Minibinder designs against NADH-quinone oxidoreductase subunit C

The target is NADH-quinone oxidoreductase subunit C from Geotalea uraniireducens.

Target sequence: MADMAENNRAVIKLREKFASSILEVKEFRGEVTVIVRKEDIVALCKFLKEELRYNLLTDVTAVDYLGKDPRFMVVYNIYSIPNKDRLRIKAPVTEGECTIDTVCGVWTTANWLEREAYDLMGIIFKNHPDLRRIMMTDDWVGHPLRKDYPLQGPDREPYKGRLS

Starting binder: DKEEEVEKFLNKLLEEVKEELREAMKKGLSPRELLRLLKRATAKIFRKLYEKFELDEKMWEKIQKRMFKFKKEFKEELRKHFQ

Predicted starting complex, target first:
Amino acid sequence: MADMAENNRAVIKLREKFASSILEVKEFRGEVTVIVRKEDIVALCKFLKEELRYNLLTDVTAVDYLGKDPRFMVVYNIYSIPNKDRLRIKAPVTEGECTIDTVCGVWTTANWLEREAYDLMGIIFKNHPDLRRIMMTDDWVGHPLRKDYPLQGPDREPYKGRLS
Amino acid sequence: DKEEEVEKFLNKLLEEVKEELREAMKKGLSPRELLRLLKRATAKIFRKLYEKFELDEKMWEKIQKRMFKFKKEFKEELRKHFQ
Repeated sequence: MADMAENNRAVIKLREKFASSILEVKEFRGEVTVIVRKEDIVALCKFLKEELRYNLLTDVTAVDYLGKDPRFMVVYNIYSIPNKDRLRIKAPVTEGECTIDTVCGVWTTANWLEREAYDLMGIIFKNHPDLRRIMMTDDWVGHPLRKDYPLQGPDREPYKGRLS
Repeated sequence: DKEEEVEKFLNKLLEEVKEELREAMKKGLSPRELLRLLKRATAKIFRKLYEKFELDEKMWEKIQKRMFKFKKEFKEELRKHFQ
């Protein structure tokens, strides 16, 4: 399984240029996932778009692994229209430093996708041009898709240290 | 009239996704499971569109805006359902 992912063209090119940034490569059912250090996300995504022609960002989301460290995984689903090829990039993010640099400079669609992830999961996208809530009201406290969010509805207090 | 064909096809696919999600809600899937299903279903929509139409980046941007509105409406429905 890992050997098939290592033969993927994008994986080969990423290892040539970003070897120290790659934490893990895996493949499930024909989909290749590359797990990378968050510090390199902008340069790596720029390379993927400009050199490898992944010109479509279809989603930005986060997974909450409550009880694990790092607690969060930021997930980018990207696609190459000309090559008809998709790739998933994941970046682990700790609860104590719940930030990652914006990729708005790579794909303009990242603007609202990152706002969605911030609003619902509390990932801070550093240098985002307009990072504010898009689904919940501005005075909403907490991030409703986190696993430790209370089920009673909008409350001001469930999460308070993760926005730095 | 390619835009009209794309819109009609997209509308059909989005109604199918909406029905699938509502069935999953009746089956008791969690909010997180429903959001994962939404993401999988919308990814399939993108795939079907590029297989059927050759669209430029401007049209893809319009499609993504439409997909965002759809996701936002469903997430609001989800919030009310689990409130």

All structures and binding outcomes here are computed predictions, not measurements.

Design 1. If F46H/Y50M/K71R is made in the starting binder, binding is predicted to be better. Binder positions 46 and 50, on helix 2, keep their packing against the target's T58 and Y79, respectively. On helix 3, K71 only grazes the target's E116 and M135, whereas R71 forms a salt bridge with E116. That charge pair is a plausible source of the gain, but the replacements come together and the pose shifts. This design becomes the current lead.

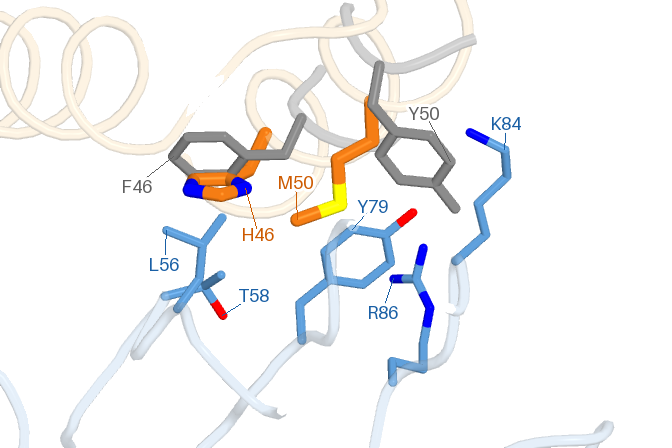
Y50M and F46H near the target's T58, Y79 and R86, with old side chains gray, new ones orange and target residues blue. These views use one predicted model apiece and draw its polar contacts as dashes; a bond that most other predictions lack is treated as absent in the text.

Design 2. K27D/K39L/R47Q leaves predicted binding about the same. On helix 1, D27 makes a salt bridge to the target's R162 where K27 had no steady partner. On helix 2, position 39 moves its packing from the target's T61 to L120. Q47 removes a positive charge near the target's R86 but gives up arginine's salt bridge to the target's E31. Gains and losses may cancel in the shifted pose, and the current lead stays.

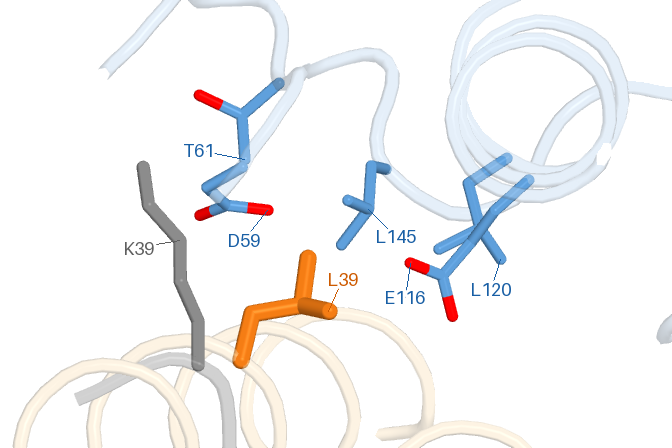
K39L with the target's D59, T61, E116 and L120.

Design 3. Next is R32F, which is predicted to hurt binding. On helix 2, R32 lies against the target's loop residues L145 and K147, while the phenylalanine packs on P144 and L145. The binder shifts, and its E61 hydrogen bond to the target's T108 and K75 salt bridge to the target's E116 both break. A rigid ring may suit this loop less well than a flexible arginine. R32 is kept.

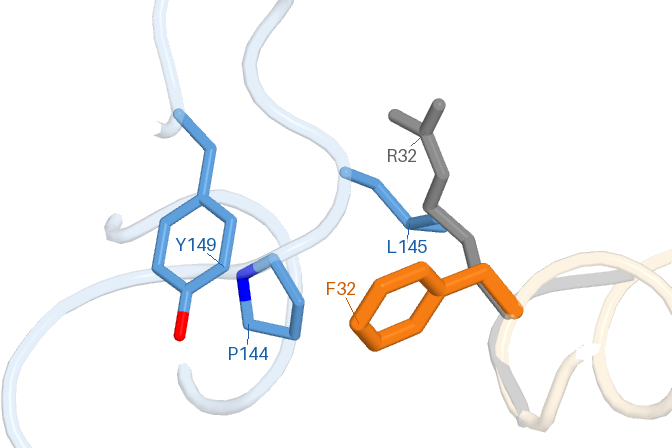
R32F near the target's P144, L145 and Y149, with the old binder laid onto the new pose.

Design 4. For E57S, the predicted verdict is an impaired binder. E57, on helix 3, only brushes the target's N55, L56 and I81, and the shorter serine gains a hydrogen bond to N55. The pose moves, and binder R32 exchanges its packing on the target's K147 for a hydrogen bond to the P144 backbone. These contacts do not explain the decline. E57 stays.

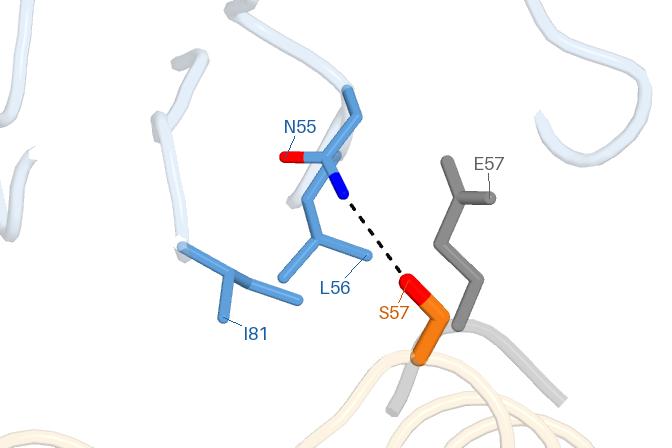
E57S beside the target's N55, L56 and I81.

Design 5. Relative to the current lead, R47Y/F68H makes little difference to the modelled association. Y47 still packs on the target's R86, now without the like charge but also without the salt bridge to the target's E31. On helix 3, F68 touches the target's W112, I134 and M135, while the smaller, more polar histidine keeps only W112. Relief of repulsion might offset the lost packing. Neither replacement is retained.

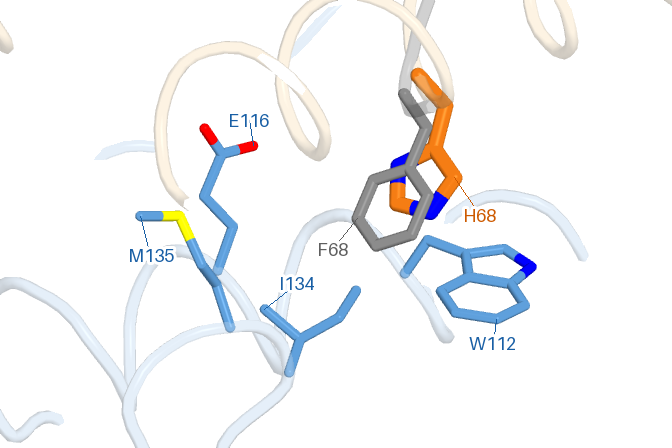
F68H with the target's W112, E116, I134 and M135.

Design 6. The model suggests that E76N/L78E/R79A hardly affects recognition of the target. Binder positions 76 and 78, on helix 3, have no steady target contact before or after. A79 loses arginine's salt bridge to the target's D139 and its packing on W140, while binder W60 gains a hydrogen bond to the target's L57 backbone. The R79 contacts appear dispensable in this setting. The current lead is unchanged.

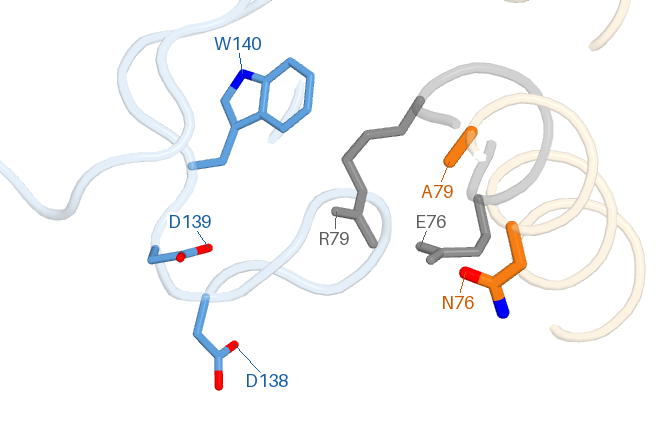
R79A and E76N near the target's D138, D139 and W140.

Design 7. If F68D is made, binding is expected to be poorer. The aspartate still touches the target's W112 but loses I134 and M135. The pose shifts, and binder Q64 loses its hydrogen bond to the target's L57 backbone. Histidine sheds the same packing in design 5 without a net cost, so the likelier problem is a negative charge on a largely nonpolar patch near the target's E116. F68 stays.

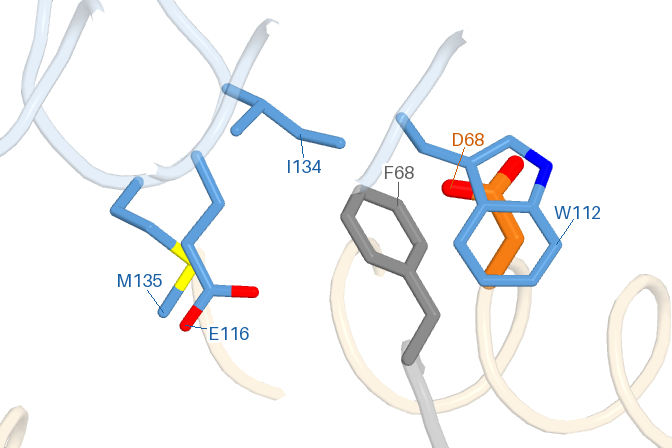
F68D beside the target's W112, E116, I134 and M135.

Design 8. M50F/L55N/R71H gives a binder that is predicted to be weaker. F50 packs on the target's T58 as well as Y79, and binder loop position 55 only skims the target's I81 with either side chain. H71 rests on the target's M135 and lacks arginine's salt bridge to E116. Losing that bridge is a reasonable suspect, though it is not isolated and the pose changes. The design is set aside.

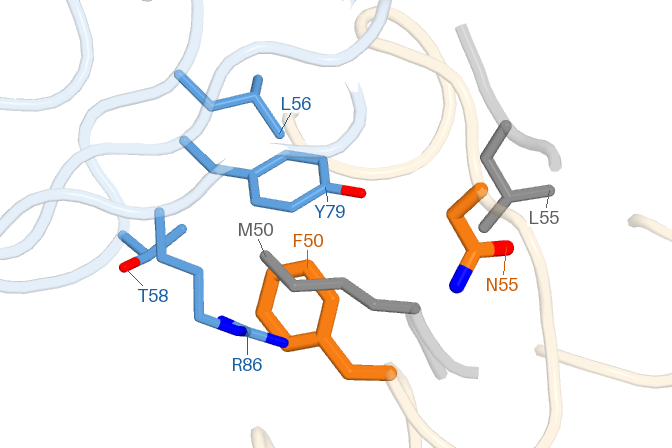
M50F and L55N with the target's L56, T58, Y79 and R86.

Design 9. Consider H46Y/K75L, which is predicted to help binding greatly. Y46 packs on the target's T58, as histidine did. On helix 3, K75 forms a salt bridge with the target's E116 and touches L120 and M135, whereas L75 packs on W112 and M135. Leucine plausibly suits that hydrophobic surface better than a charged lysine. The binder also repositions, bringing its M50 against the target's R86 and its E57 against the target's I81. Neither replacement can be credited alone, and both enter the current lead.

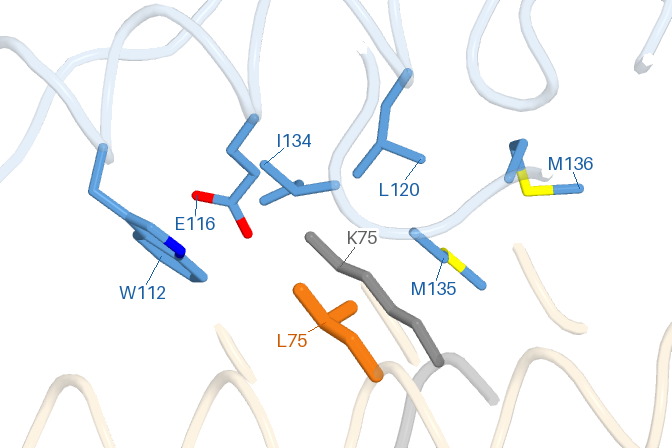
K75L among the target's W112, E116, L120 and M135.

Design 10. P31M is computed to yield an improved binder. P31, on helix 2, has no steady contact, while methionine reaches the target's M135, M136 and P144. A long, flexible, nonpolar side chain probably helps by covering this hydrophobic loop surface, even though binder F82 loses its packing on the same methionines. Binder R32 moves its hydrogen bond from the target's R146 backbone to that of L145. M31 is carried forward.

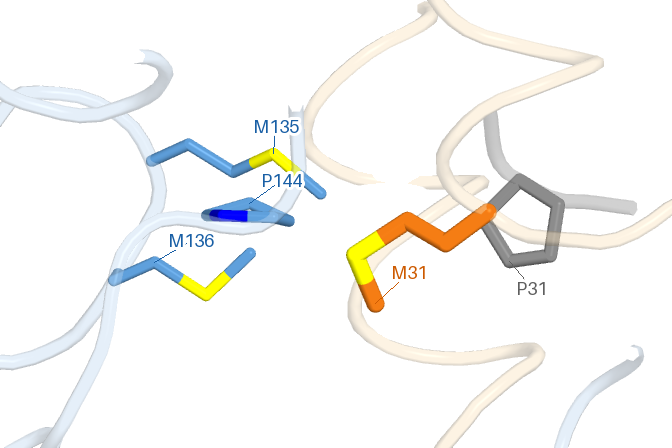
P31M with the target's M135, M136 and P144.

Design 11. Compared with the current lead, L38Y strengthens the predicted association. L38, on helix 2, makes no lasting contact. Tyrosine packs against the target's E116 and hydrogen-bonds to it, which suggests that its reach and hydroxyl suit this acidic spot. Binder E57 also gains a hydrogen bond to the target's N55, and binder R71 gains one to the target's T58 backbone. Y38 joins the current lead.

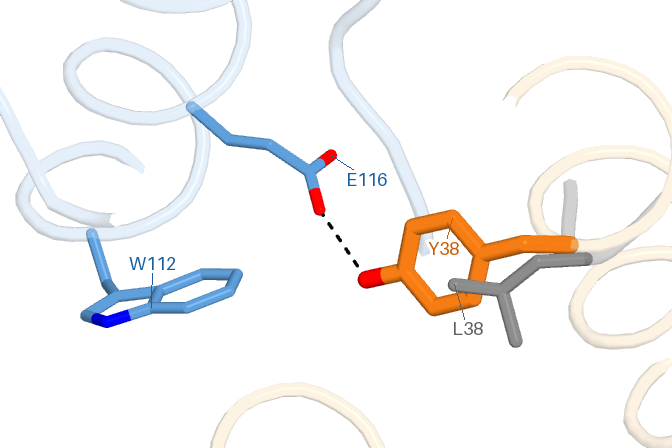
L38Y near the target's W112 and E116.

Design 12. Modelling suggests that K39R leaves recognition much as it is. In the current lead, K39 forms salt bridges with the target's D59 and E116. Arginine instead packs on and hydrogen-bonds to the target's T61, apparently an even exchange. K39 stays.

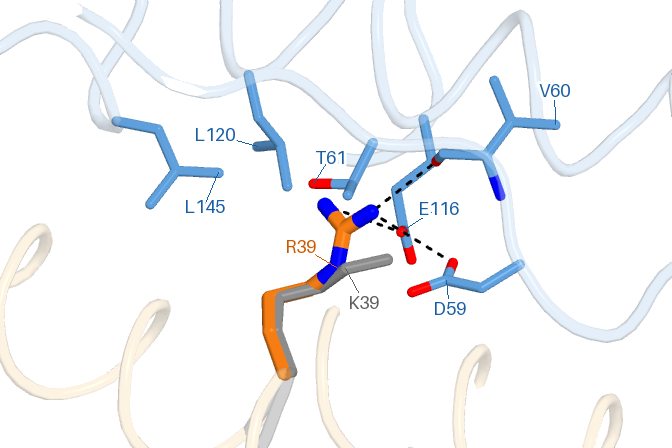
K39R with the target's D59, T61 and E116.

Design 13. With Y38P/F68H, binding is predicted to be poorer. P38 loses tyrosine's hydrogen bond and packing with the target's E116, and proline may also distort helix 2. F68 packs on the target's T109, W112 and L113, whereas H68 touches W112 and I134 and hydrogen-bonds to E116. As the pose shifts, binder M31 leaves the target's M136 and P144. F68H is tolerated in design 5, so proline is the likelier cause, though the background differs. Both are dropped.

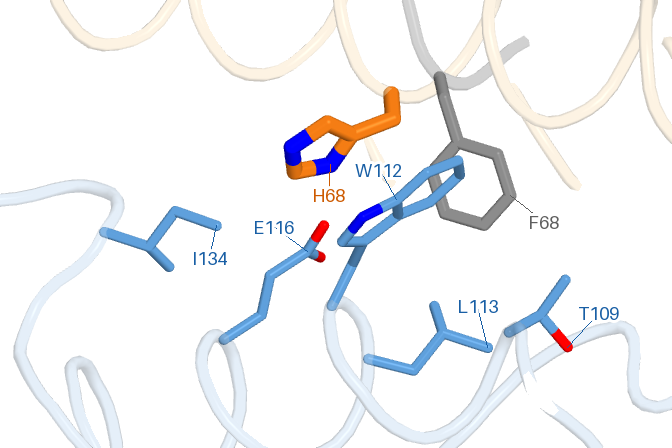
F68H among the target's T109, W112, L113, E116 and I134.

Design 14. M31W/R32W/Y38N leaves the binder much weaker in the prediction. W31 keeps most of methionine's partners but trades the target's M135 for Y149. W32 retains the hydrogen bond to the target's L145 backbone, while exchanging P144 and K147 for L151. N38 makes no steady contact, so tyrosine's hold on the target's E116 is gone. The adjacent bulky rings may force the accompanying shift in pose, but the causes cannot be separated. The current lead stands.

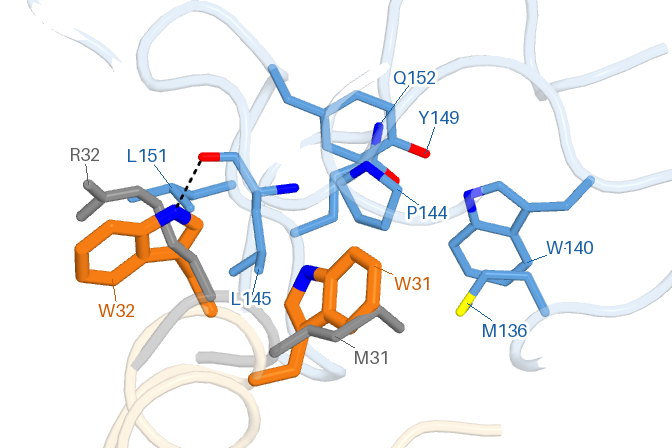
M31W and R32W with the target's M136, W140, P144, L145, Y149 and L151.

Design 15. Now take K39R/R71H/R79S, which is predicted to hurt binding severely. R39 here keeps the salt bridges to the target's D59 and E116. H71 still packs on the target's W112 and hydrogen-bonds to E116, but loses arginine's salt bridges to D59 and E116 and its bond to the T58 backbone. S79 keeps a hydrogen bond to the target's M135 backbone without the packing, and binder Y38 disengages from the target's E116. K39R alone is neutral and R79A is tolerated in design 6, so suspicion falls on R71H, as in design 8. None is kept.

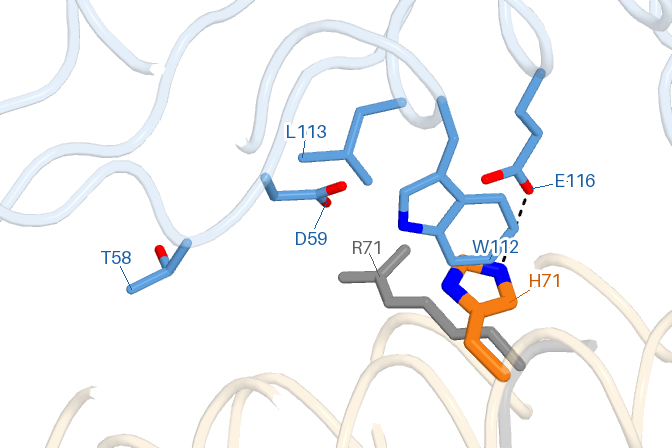
R71H beside the target's T58, D59, W112 and E116.

Design 16. For D56E, the predicted verdict is an equivalent binder. This binder loop residue only grazes the target's I81 as either aspartate or glutamate, so the extra length appears to add nothing. D56 stays.

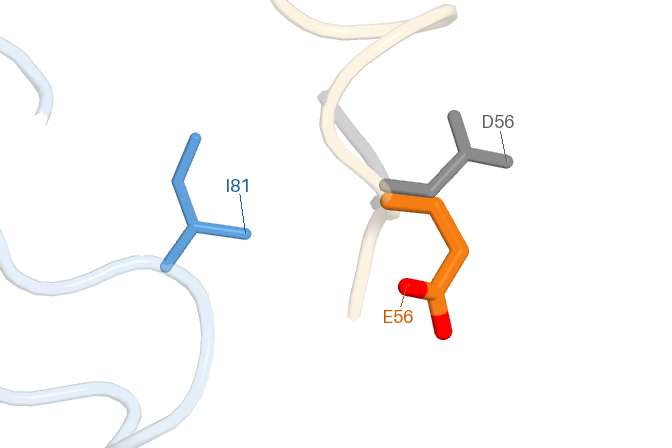
D56E near the target's I81.

The best design overall is design 11, which carries P31M/L38Y/F46Y/Y50M/K71R/K75L. It is predicted to bind far better than the starting binder, and its modelled interface is confident.

Final binder: DKEEEVEKFLNKLLEEVKEELREAMKKGLSMRELLRLYKRATAKIYRKLMEKFELDEKMWEKIQKRMFKFRKEFLEELRKHFQ

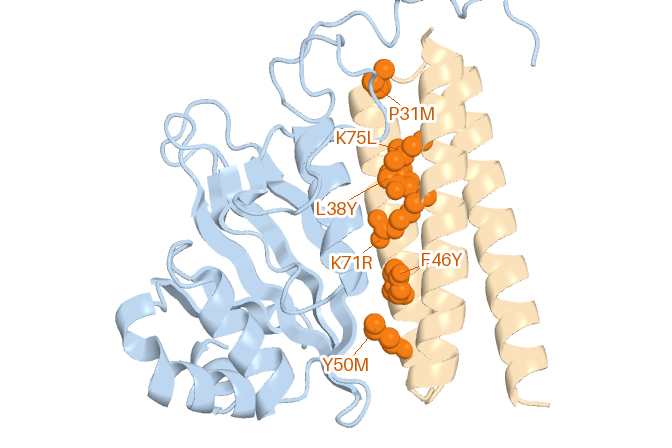
The final complex, with the target pale blue, the binder pale orange and side chains that differ from the start as orange spheres.

The predictions favor a binder whose helices 2 and 3 meet the target's acidic D59 and E116 with positive charge and hydrogen-bond donors. That means arginine at binder position 71, tyrosine at 38, and lysine or arginine at 39. Around this center they favor nonpolar side chains: methionine at 31 for the target's M135, M136 and P144, phenylalanine at 68 for T109, W112 and L113, and leucine at 75 for W112 and M135. Binder Y46 and M50 cover the target's T58 and Y79, though their individual value is not isolated, and binder R32 follows the target's loop from P144 to K147.

The predictions disfavor phenylalanine at binder position 32, serine at 57 and aspartate at 68. With less certainty, since these appear only in combinations, they also disfavor histidine at 71, proline or asparagine at 38, and paired tryptophans at 31 and 32.